# Mutants of a minibinder against ElaA

The target was the bacterial protein ElaA.

Target sequence: MEWKIKKFDELSNRELYDIIQQRVDVFVVEQNCPYAEVDGKDIDAYHLFATEDGKIAAYTRILHPGVSFDEVSIGRVLVNMGYRGEGLGQELMKKTMEFVTKDLKEKSIRISAQEYLLEFYLSLGFEEASDVYLEDGIPHIDMLFTKGQ

Starting binder sequence: QDLSDLSLEEARELFRRLMREVESPEEFFRRLAEDPEYYERVARAARVIGRRDPEFRARLPDWLGAAQ

Computed backbone of the complex, before any changes:
Amino acid sequence: MEWKIKKFDELSNRELYDIIQQRVDVFVVEQNCPYAEVDGKDIDAYHLFATEDGKIAAYTRILHPGVSFDEVSIGRVLVNMGYRGEGLGQELMKKTMEFVTKDLKEKSIRISAQEYLLEFYLSLGFEEASDVYLEDGIPHIDMLFTKGQ
Amino acid sequence: QDLSDLSLEEARELFRRLMREVESPEEFFRRLAEDPEYYERVARAARVIGRRDPEFRARLPDWLGAAQ
């Protein structure tokens, strides 16, 4: 399994296609979220993903401060259905948080998390940063990670 | 709501039952969005198990596929 971190313009045409296919399959088809999945934020973002045998196994999008939140945000967190159950989502988040804090040298990360994932994000050092709110009928909570120096 | 005092064993059984009630990931997410009681039971069971089972909580996003 190979891990890659690329800016939009560093993605090959095939990588971009495969990334968008996975995001559509998970968020639009599987989760029935009918919003514009391609939202204009991909062009100025980092794309962190794992590949195995030419397939995207896991992916997330990293947005600069000020794009969705004042802090860096991580979104589009997904694990390909064929790779689930092995803890790849945790590995994905750990690698992403390391990139943000060490390579981008940002101190804070904010996410809009589905509430049922609360214990997962707490275990990574995130803390609750809002009350629970509904997004598309599903309870969400903002979670904030701050790297201490 | 009597979910506040679930034991670990009760939470695991509840979680297994809730997963068996749906036939696909698409149906699962539809139920989460449309049935607040189903959502509450899933979230509570996952929280109780996740506090005590590192492998479960590490794999939870794998099973459910995403965060926004």

Nothing was measured in a laboratory: every structure and outcome below was a computational prediction.

## R47M, R59M and L60H

Together, R47M, R59M and L60H made predicted binding much weaker than that of the starting design. Binder R47 had formed a salt bridge with target E119, R59 had hydrogen-bonded to the backbone of target G85, and L60 had rested against target L117. Methionine cannot reproduce those polar contacts, but the mutant could not be placed reliably, so the cause remained uncertain.

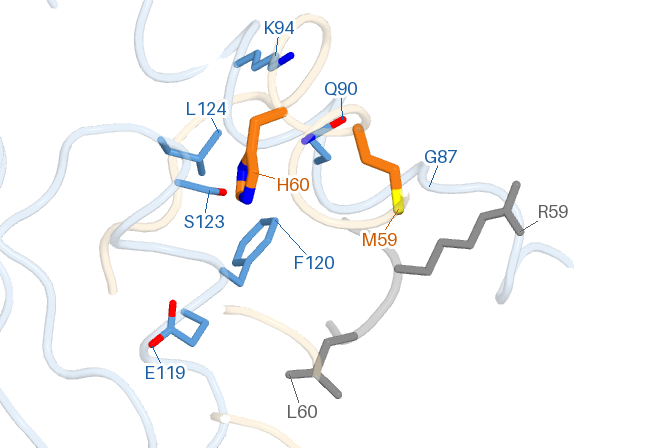
R59M and L60H laid onto the earlier pose near target Q90, E119 and F120, with old side chains gray, new ones orange and target residues blue. The close-ups each come from a single predicted structure, whose polar contacts are dashed; a bond that most other predictions lack is treated as absent in the text.

## A67I

A67I gave much stronger predicted binding and became the running best. The binder's alanine had grazed target F27, V77, L117 and Y121, whereas isoleucine held no steady contact, so its own contacts did not explain the gain. Elsewhere, binder L32 gained packing against target I138 and binder A33 against target G137, while binder Y39 rearranged its hydrogen bonds.

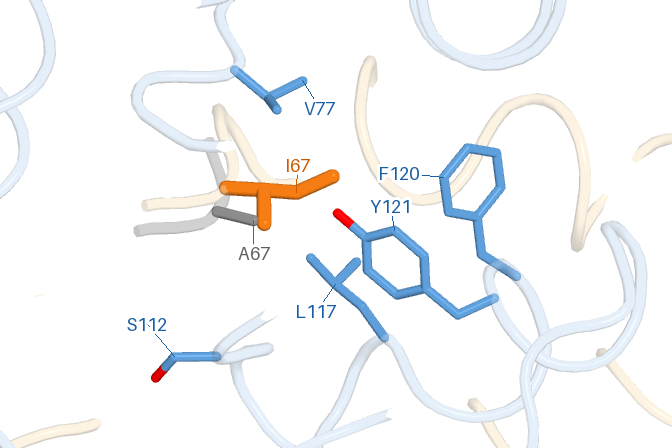
A67I with target V77, L117, F120 and Y121.

## F29V, L64K and Q68H

With F29V, L64K and Q68H, predicted binding was much weaker than for the running best. Binder F29, in helix 2, had packed against target Q31 and I138; the smaller valine only brushed target E30. Binder K64 hydrogen-bonded to target Q114, and H68 made only glancing contacts. Lost aromatic packing may have contributed, although F29V was not tested alone.

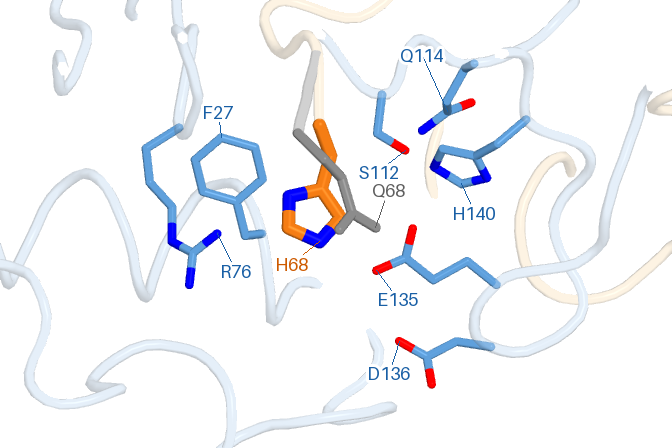
Q68H with target F27, R76, Q114 and H140.

## A33G, Y39E and I67V

The mutant carrying A33G, Y39E and I67V was predicted to bind much more weakly. Binder Y39, in helix 3, had hydrogen-bonded to target E115 and the Y116 backbone while lying against Y116 and P139. Glutamate kept only the P139 packing and brought a like charge close to E115, a plausible penalty. Binder G33 loosened the contact with target G137, and position 67 remained unengaged.

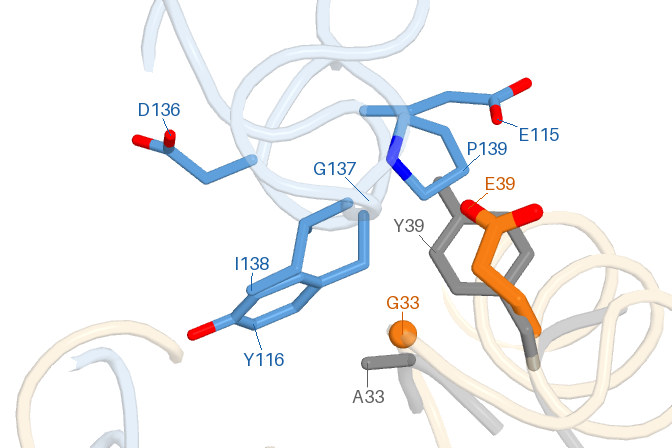
Y39E and A33G with target E115, Y116, G137 and P139.

## P25Y, R57I and I67V

Combining P25Y, R57I and I67V greatly weakened predicted binding. Binder P25, in helix 2, had sat against target E30 and M81, and binder R57, in helix 4, against target S123. No dependable model of the complex emerged, and the loss could not be assigned to any one mutation.

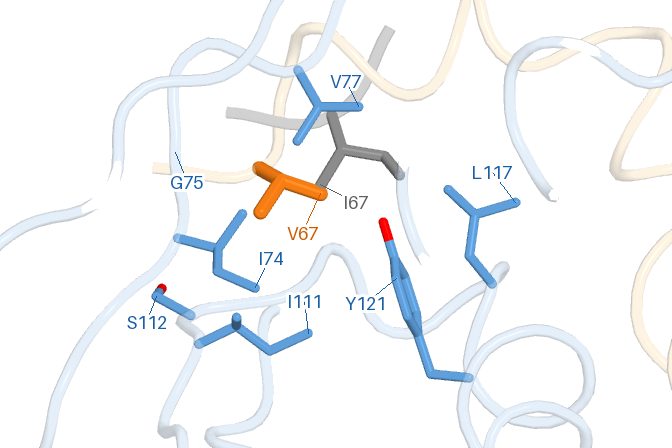
I67V with target V77, L117 and Y121.

## L64Q

On its own, L64Q weakened predicted binding. The leucine, in the binder's C-terminal loop, had lightly touched target Y116; the glutamine instead hydrogen-bonded through its backbone to target Q31. A nonpolar side chain may have suited this position better, though so faint a contact offered little explanation.

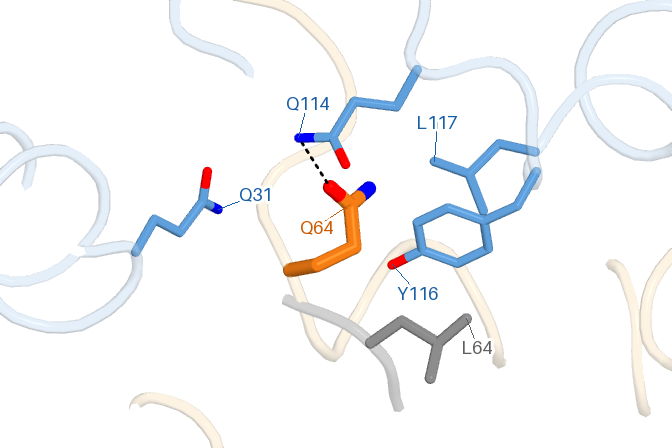
L64Q with target Q31 and Y116, the old binder laid onto the new pose.

## G50H, R57N and D62G

After G50H, R57N and D62G, predicted binding was far weaker. Binder D62 had hydrogen-bonded to the target backbone from G85 through G89, where a loop entered a helix. Backbone NH groups at such sites commonly welcome a carboxylate, which glycine lacks. However, binder G50 had also skimmed target E119 and binder R57 had met target S123, and the mutant's placement was too uncertain to interpret.

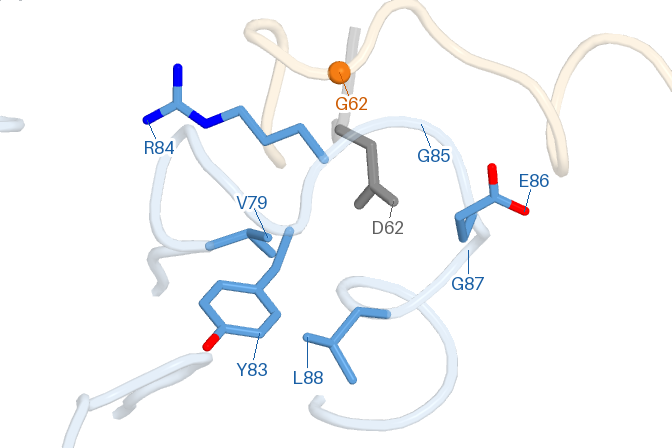
D62G laid onto the earlier pose beside target R84 through L88.

## D62Y

D62Y alone made predicted binding much weaker. The binder's tyrosine lay against target G85 but made none of the aspartate's hydrogen bonds to the backbone there. This suggested that the site preferred a compact, charged acceptor, for which aromatic packing was a poor substitute.

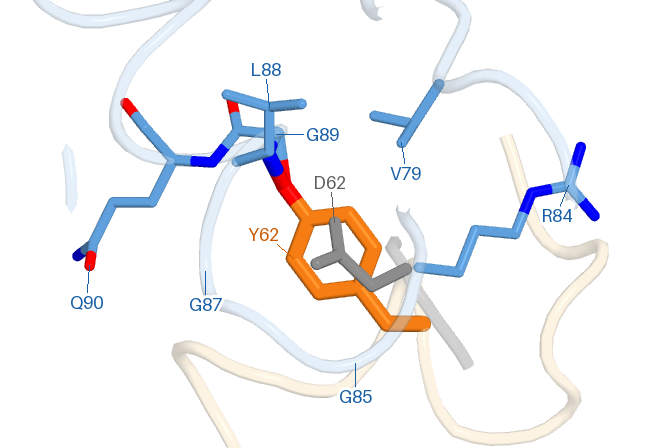
D62Y with target R84, G85, G87 and G89.

## Y39G

The Y39G mutant showed weaker predicted binding. Glycine lost the tyrosine's hydrogen bonds to target E115 and Y116, along with its packing against Y116 and P139. Binder A43 gained contact with target E115, apparently without compensating. Glycine may also have made helix 3 less stable.

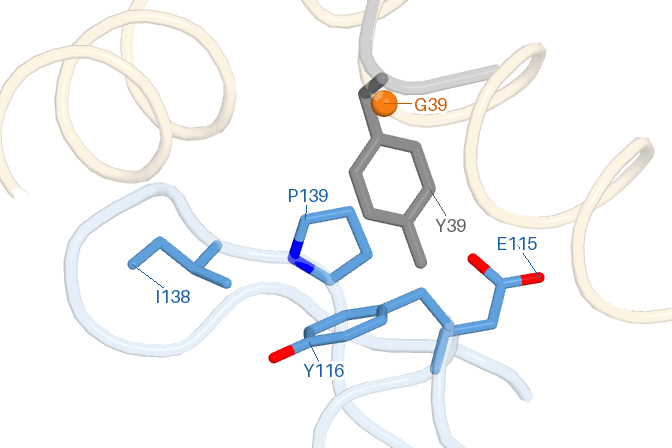
Y39G with target E115, Y116, I138 and P139.

## D62S, A66Y and I67T

For D62S, A66Y and I67T, the prediction was much weaker binding, with no trustworthy binding mode. Binder A66 had only grazed target V26 and V79, and binder I67 had no lasting partner. Loss of the binder's D62 carboxylate was a plausible cause, given D62Y, but this combination did not isolate it.

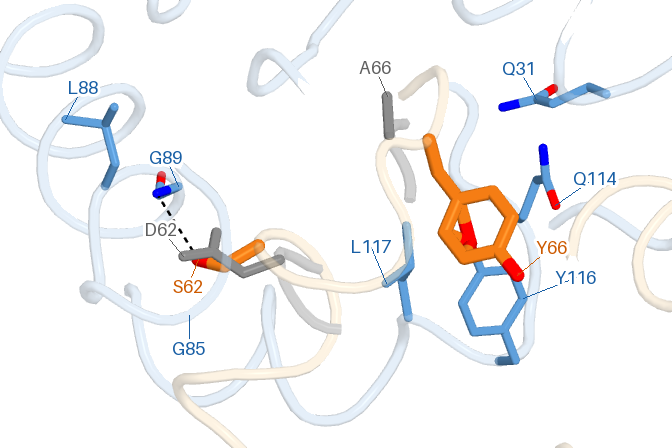
D62S and A66Y with target Q31, G85, L88 and Y116.

## E26R, A66K and I67V

E26R, A66K and I67V strengthened predicted binding, and all three were carried forward in the new running best. Binder E26, in helix 2, had packed against target E30, another acidic residue. Arginine kept that packing and hydrogen-bonded to target N32 and the V29 backbone, while its own backbone bonded to that of E30. Binder K66 reached target G85, and binder V67 had no steady partner. The charge reversal plausibly suited this patch, but the gain belonged to the combination.

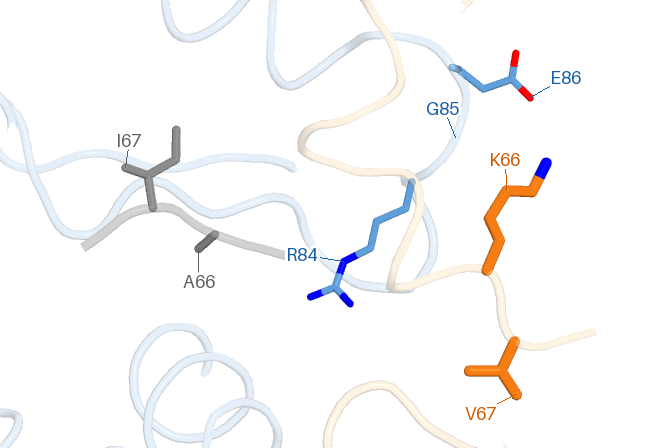
A66K and I67V with target R84, G85 and E86, the old binder laid onto the new pose.

## D62A

Against the new running best, D62A left predicted binding much weaker. Binder D62 had here packed against target V79 and R84 and hydrogen-bonded to the G85 backbone; with alanine, the binder could not be confidently positioned. The aspartate thus appeared to matter even with a less extensive hydrogen-bond network.

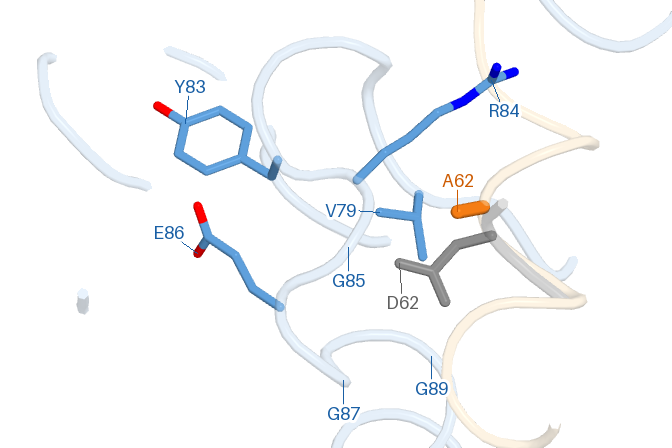
D62A with target V79, R84 and G85.

## R26A, L64K and G65L

The R26A, L64K and G65L mutant had weaker predicted binding. Binder A26 retained the backbone bond to target E30 but lost the bonds to V29 and N32. Binder K64 packed against target V26 and F27, and binder L65 against target V77. These additions may have failed to offset the missing arginine, or may themselves have been unfavorable.

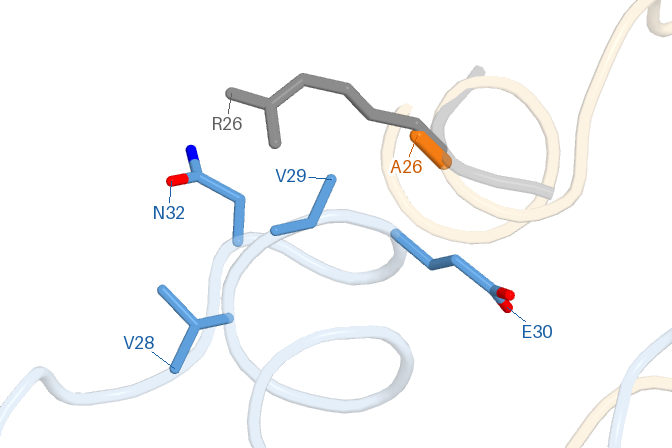
R26A with target V29, E30 and N32.

## V67I

Restoring isoleucine through V67I weakened predicted binding. Unlike valine, it packed against target V77 and Y121, but binder P25, F28 and F29 lost their contacts with target M81, Y116 and I138, respectively. Engaging the tail may have come at the expense of helix 2. Because isoleucine had earlier improved on alanine, its effect seemed to depend on what it replaced and on the surrounding sequence.

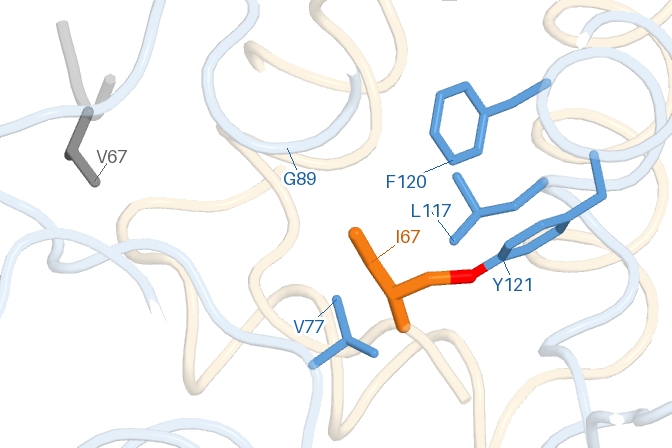
V67I with target V77 and Y121, the old binder laid onto the new pose.

## A46I, K66A and Q68R

A46I, K66A and Q68R left predicted binding essentially unchanged and were not carried forward. Binder I46 met target Y116 as alanine had, and binder A66 touched target V77 instead of G85. Where the binder's glutamine had been unengaged, R68 formed a salt bridge with target D136, hydrogen-bonded to Q31 and R76, and packed against F27 and C33. Packing lost at binder P25, R26 and F28 may have canceled these gains.

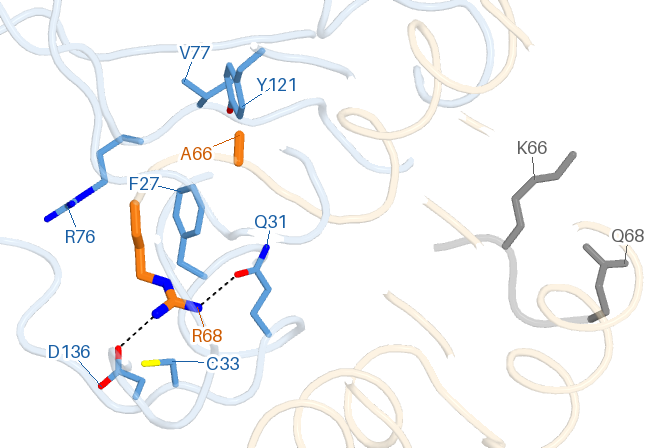
Q68R and K66A with target Q31, R76, V77 and D136, the old binder laid onto the new pose.

## G50A, K66A and V67I

With G50A, K66A and V67I, predicted binding became much weaker. Binder A50 packed against target E119, and A66 against target F27 and L78, while binder I67 settled among target V77, L117, F120 and Y121. Binder P25, R26 and F28 again lost packing, consistent with a trade between the tail and helix 2.

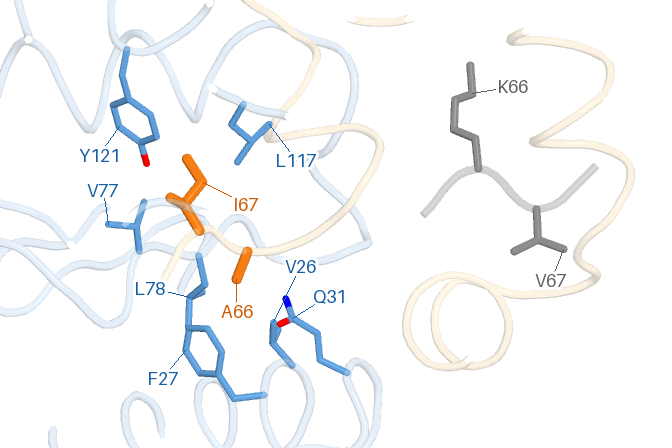
K66A and V67I with target F27, V77, L78 and Y121, the old binder laid onto the new pose.

## The best design and what ElaA favored

The best design overall came from the E26R, A66K and I67V mutant. It differed from the start by E26R, A66K and A67V, and its predicted binding was much stronger, with a confidently modelled interface.

Final binder sequence: QDLSDLSLEEARELFRRLMREVESPREFFRRLAEDPEYYERVARAARVIGRRDPEFRARLPDWLGKVQ

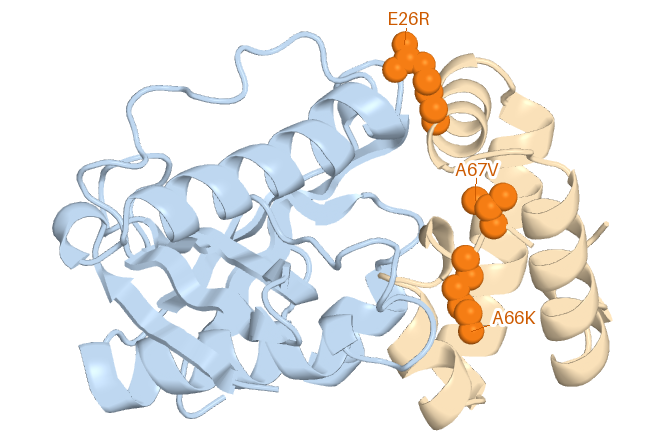
The final complex, with the target pale blue, the binder pale orange and the E26R, A66K and A67V side chains as orange spheres.

The predictions most clearly favored aspartate at binder position 62, against the target backbone around G85, and tyrosine at 39, combining hydrogen bonds with ring packing at target E115, Y116 and P139. Single mutations also favored leucine over glutamine at binder position 64 and, in the final sequence, valine over isoleucine at 67. Binder R26, facing target V29, E30 and N32, and binder K66 were supported only in combination.

In the final model, nonpolar binder residues F28, F29, L32, A33, V42, A43 and A46 covered target Y116 and I138, and binder R47 and R51 met the acidic target E119, although none was tested singly. The predictions disfavored replacing binder D62, removing the ring at 39 and, more tentatively, placing an acid near target E115. Extra tail contacts brought no predicted benefit when helix 2 lost packing at the same time.